The starting design was a 118-residue nanobody that sat against a helical face of the late competence development protein ComFB from Volucribacter, holding on with all three of its CDR loops. Every structure and binding outcome described here was predicted by computer, and none was measured.

The target sequence: MWLQDTIINGLSRLIVLRLQNCPPEDAVELTVKVWLEAITFKFPHLEEKLDRKRIEQAFLKLCCECERFPTPSMLIERMPPREIIALPEQEWTEQDRQKAIENIQKLQGILKKCTKATNVKR

The starting nanobody: QVQLQESGGGLVQAGGSLRLSCAASGSISDIIAYGWYRQAPGKEREFVAAIYVIGFTSYADSVKGRFTISRDNAKNTVYLQMNSLKPEDTAVYYCAVQTPFGLEFDYWGQGTQVTVSS

Residues are numbered sequentially along each chain, without an antibody numbering scheme. In CDR1, I32 rested on the target's S12, R13 and V16. In CDR2, Y52, I54 and F56 gathered around the target's I8, while S58 hydrogen-bonded to D5. In CDR3, Q98 hydrogen-bonded to the target's N9, and the backbone of P100 and G102 did the same with R13.

Mutations were always made in the nanobody, and each mutant was built on and compared with the best design so far, called the reference. The starting design was the initial reference.

The first mutant was I32L/F56Y. I32 had lain against the target's S12, R13 and V16, and F56 against I8, E29 and V32. With both mutations introduced, the predicted complex was far weaker. No reliable binding pose emerged, so there were no new contacts to inspect. Leucine branches differently from isoleucine and tyrosine adds a hydroxyl, but this pair could not show whether one change or both caused the loss.

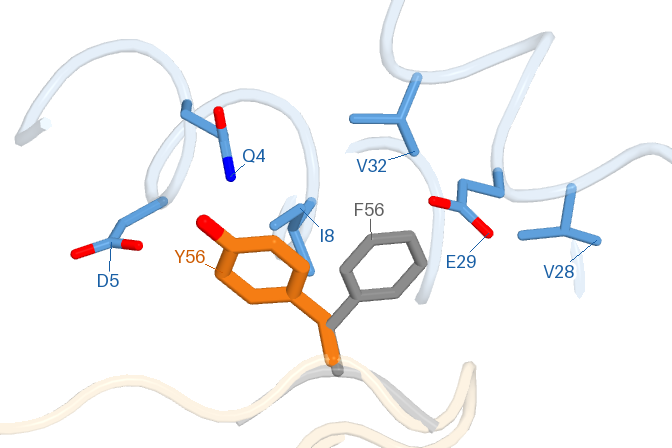
F56Y laid onto the earlier design's pose near the target's I8, E29 and V32, with the old side chain in gray, the new one in orange and target residues in blue. Dashes in these pictures mark polar contacts in a single prediction; a bond that most other predictions lack is treated as absent in the text.

Q98Y replaced the glutamine that hydrogen-bonded to the target's N9. Predicted binding was greatly diminished, and the nanobody had no dependable placement. Glutamine and asparagine can pair through their amides, and a bulky, rigid ring probably could not reproduce that geometry.

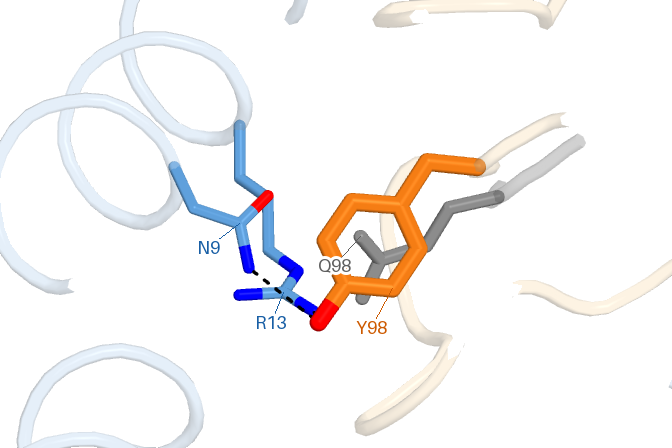
Q98Y with the target's N9 and R13.

Y52I changed the tyrosine that leaned on the target's I8 and N9. It seemed to hurt modelled binding badly, leaving the pose uncertain. Isoleucine is hydrophobic, but it is shorter and has neither a flat face nor a hydroxyl, so nonpolar character alone was apparently insufficient here.

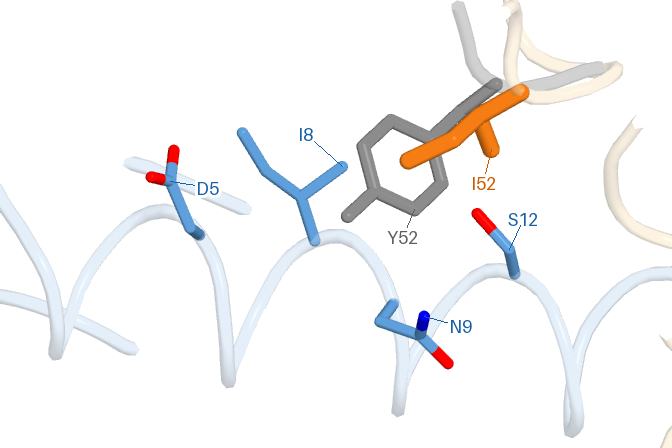
Y52I beside the target's D5, I8, N9 and S12.

Y52K put a lysine in place of the same ring over I8 and N9. The calculation placed it far below the reference, again without a trustworthy pose. The target's acidic D5 was nearby, but any attraction to it evidently did not make up for the loss. Together, the two replacements suggested that the shape of the tyrosine mattered.

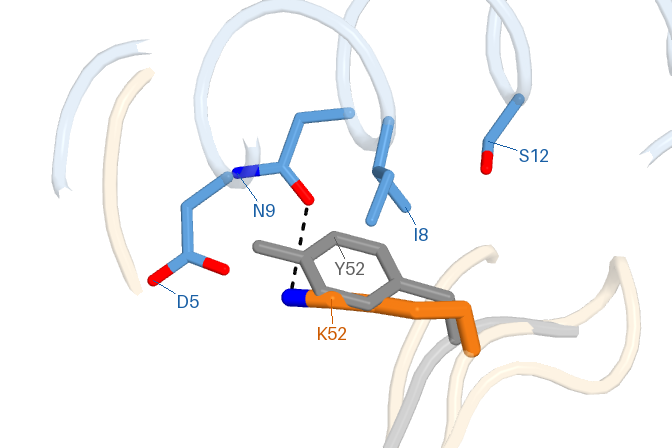
Y52K among the target's D5, I8, N9 and S12.

S58Y enlarged the serine that hydrogen-bonded to the target's D5. In the computational screen it was predicted to strengthen binding, and it became the reference. Y58 kept a hydrogen bond to D5 and also packed against it. The pose shifted, with the nanobody's Y52 gaining a hydrogen bond to N9 and contact with S12, while I54 lost touch with I8. The gain may have come from adding surface without giving up the polar link, from the reseating of the loop, or from both.

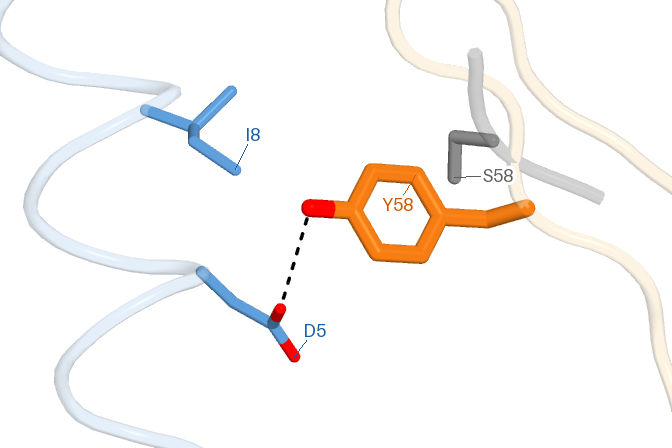
S58Y next to the target's D5 and I8.

P100L altered the CDR3 proline that touched the target's V16 and bonded to R13 through its backbone. With it applied, the computed grip on the target strengthened greatly, and the reference became S58Y/P100L. L100 preserved the backbone bond and spread its side chain over R13, V16 and L17. The pose moved again, and Y52 gave up its contact with S12. Leucine reaches farther than proline, which likely let it cover the hydrophobic patch formed by V16, L17 and the aliphatic part of R13.

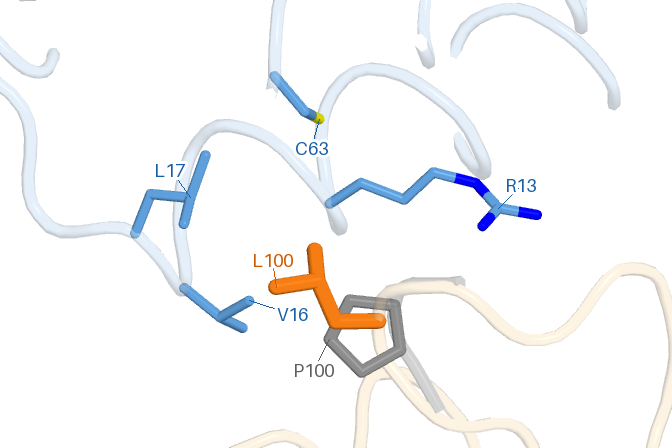
P100L with the target's R13, V16, L17 and C63, the old binder laid onto the new pose.

V53I added one carbon to a CDR2 valine that only grazed the target's V16. The predicted complex was about as tight as before, and the reference stayed. I53 did settle onto V16, but the pose shifted and neighboring I54 lost its contact with S12. The gain and the loss may simply have cancelled.

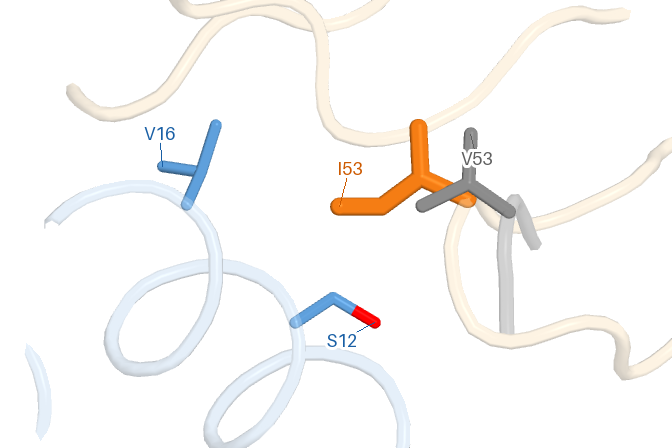
V53I near the target's S12 and V16.

L100G removed the side chain lying across the target's R13, V16 and L17. Modelled binding was sharply diminished. The backbone hydrogen bond to R13 survived, but the packing was gone. Proline, leucine and glycine all made that bond, so the differences among them pointed to side-chain coverage, with the flexibility of glycine as a possible extra cost.

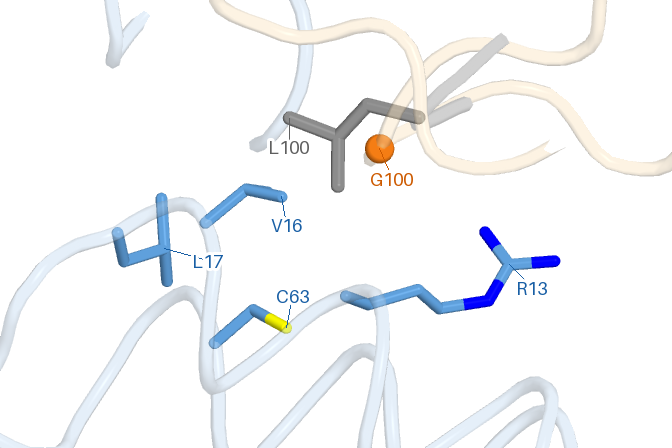
L100G facing the target's R13, V16, L17 and C63.

F101Y/L103I changed two CDR3 residues. In the reference, F101 touched the target's C64 and Q108, and L103 just brushed R13 and L60. The pair seemed to hurt predicted binding. Y101 lay against T115 instead, near the target's C-terminus, and I103 made no lasting contact. Leaving C64 may have been costly, although the effects of the two mutations could not be separated.

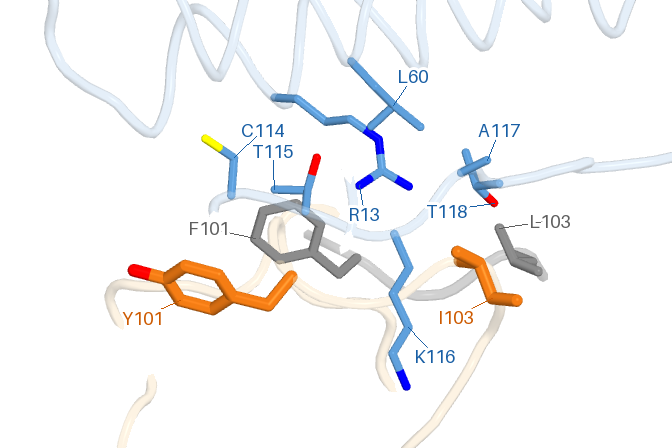
F101Y/L103I with target residues including R13, L60 and T115.

I54Y put a ring in place of the isoleucine nestled among the target's S12, I15 and V28. The prediction placed it far below the reference and offered no credible pose. A site suited to a compact aliphatic side chain may have had no room for tyrosine.

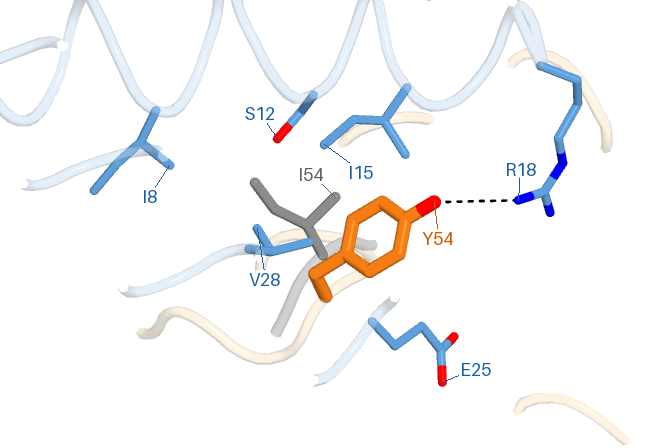
I54Y surrounded by target residues including I8, S12, I15 and V28.

I54S set a small, polar residue against the same S12, I15 and V28. It was predicted to weaken binding severely, with the nanobody's placement unresolved. Serine could hardly have been too large, so the likelier problem was leaving I15 and V28 without a hydrophobic partner.

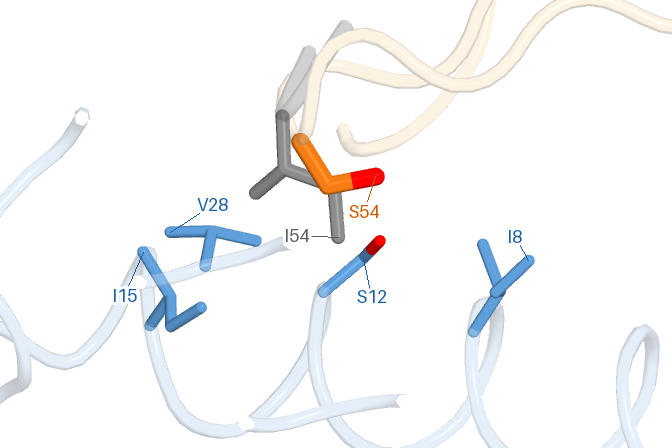
I54S laid onto the earlier design's pose by the target's I8, S12, I15 and V28.

Y52S/F56W shrank one aromatic residue and enlarged another. Y52 had packed on the target's I8 and N9 and hydrogen-bonded to N9, while F56 had covered I8, E29 and V32. With these applied, computed binding weakened drastically and no convincing pose was found. The earlier results at position 52 made the loss of tyrosine a plausible cause, but tryptophan at 56 was never tested alone.

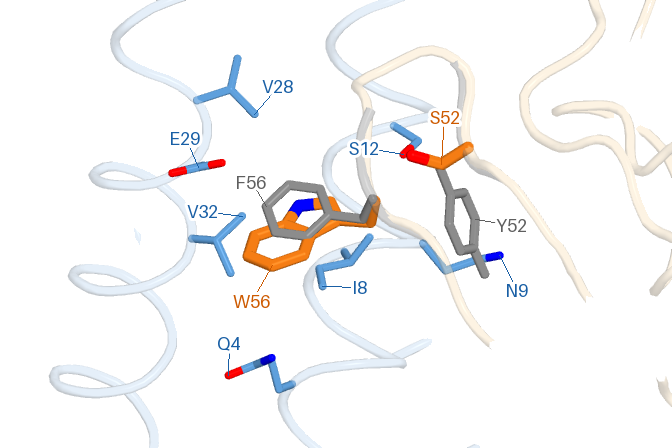
Y52S/F56W laid onto the earlier design's pose near the target's I8, N9, E29 and V32.

I54D brought a negative charge to the position touching the target's S12, I15 and V28. The predicted complex was far weaker, with no settled arrangement. Burying a carboxylate against nonpolar side chains means stripping away its water for little in return. Taken with tyrosine and serine, aspartate suggested that this site was selective for both size and hydrophobicity.

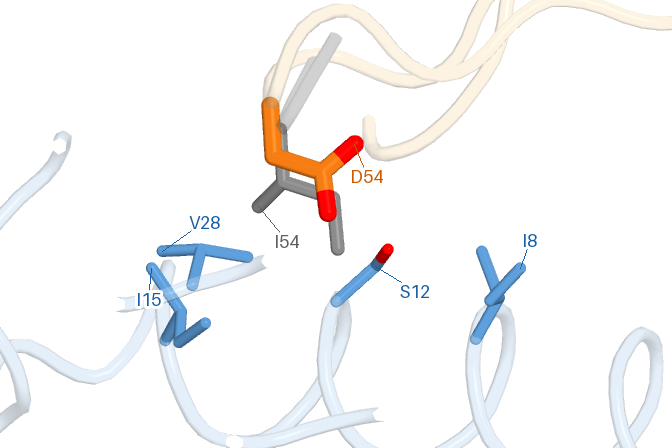
I54D laid onto the earlier design's pose among the target's I8, S12, I15 and V28.

Y52F/I54T took the hydroxyl off the ring that met the target's I8 and N9, and added one to the branched residue that met S12, I15 and V28. Modelled binding was greatly diminished, and the pose could not be pinned down. Phenylalanine has no side-chain group to hydrogen-bond with N9, and threonine is smaller and more polar than isoleucine. Either could have been responsible, so the pair did not establish that the tyrosine hydroxyl was essential.

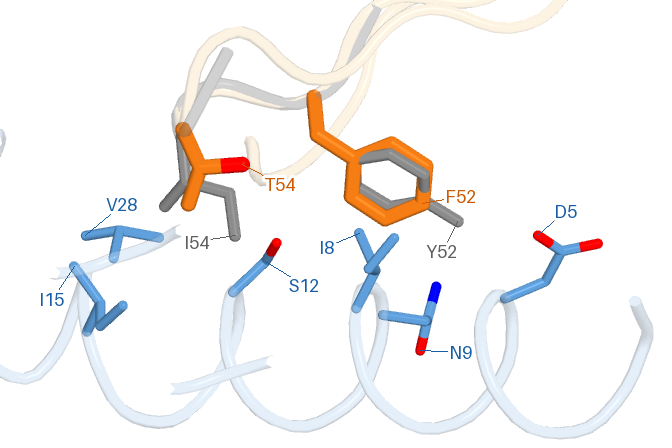
Y52F/I54T laid onto the earlier design's pose with the target's I8, N9, S12, I15 and V28.

F101I exchanged the ring on the target's C64 and Q108 for a branched aliphatic side chain. It seemed to hurt predicted binding. I101 touched L111 instead, and the nanobody's adjacent L100 lost contact with V16. Isoleucine perhaps lacked the reach to stay on C64, and it appeared to unsettle its neighbor as well.

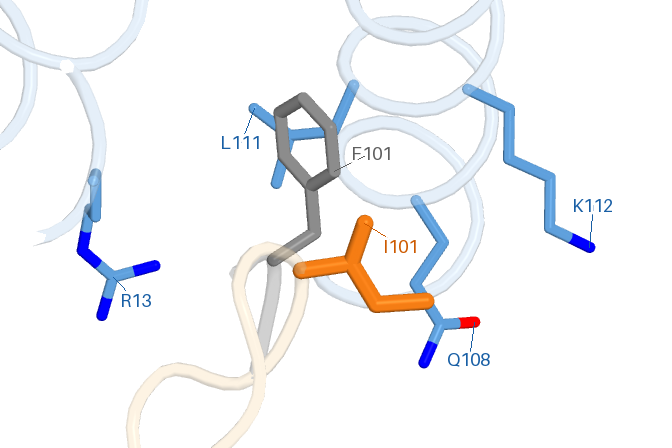
F101I with the target's R13, Q108, L111 and K112, the old binder laid onto the new pose.

F56Y/F101W changed an aromatic residue in each of two loops. F56 had rested on the target's I8, E29 and V32, and F101 on C64 and Q108. The calculation placed this mutant above the reference, and both mutations were kept. Y56 held on to I8 and V32 but not E29, W101 packed against L60, C63 and C64, and the nanobody's I54 regained I8. The broad indole ring plausibly suited that largely nonpolar patch, though neither mutation could be credited alone. Tyrosine at 56 was at least tolerated here, which cast suspicion on I32L in the first mutant, although the background had since changed.

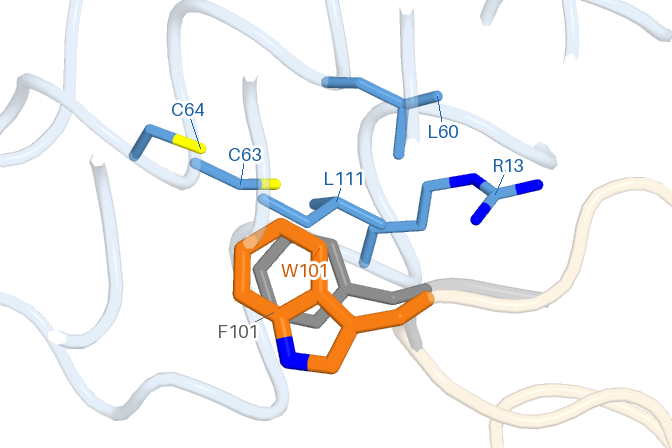
F101W with the target's L60, C63 and C64, the old binder laid onto the new pose.

The best design overall was therefore F56Y/S58Y/P100L/F101W. It was predicted to bind far better than the starting nanobody, with a confidently modelled interface.

Its sequence: QVQLQESGGGLVQAGGSLRLSCAASGSISDIIAYGWYRQAPGKEREFVAAIYVIGYTYYADSVKGRFTISRDNAKNTVYLQMNSLKPEDTAVYYCAVQTLWGLEFDYWGQGTQVTVSS

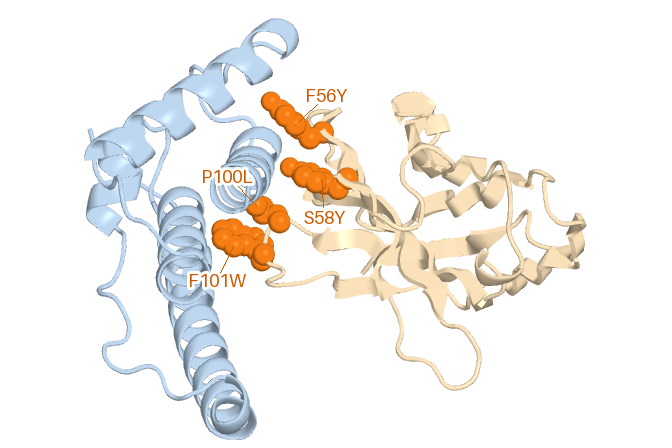
The whole final complex, with the target in pale blue, the nanobody in pale orange and the side chains that differ from the start as orange spheres.

For this target, the predictions favored hydrophobic coverage of the helical face, supported by hydrogen bonds to D5, N9 and R13. In the nanobody's CDR2, that meant tyrosine at 52 against the target's I8 and N9, a compact aliphatic isoleucine at 54 against I8, I15 and V28, an aromatic ring at 56 over I8 and V32, and tyrosine at 58 on D5. In CDR3, it meant glutamine at 98 for N9, leucine at 100 across R13, V16 and L17, and backbone bonds to R13 from 100 and 102. The best design also had a large aromatic at 101 on the target's L60, C63 and C64, and retained the CDR1 isoleucine at 32 on S12, R13 and V16.

The predictions argued against giving up the tyrosine at 52, putting a bulky, polar or charged residue at 54, placing tyrosine at 98, or trimming the side chains at 100 and 101. Extra bulk at 53 brought no computed benefit, so added size was favored only where it covered more of the target while the main contacts stayed in place.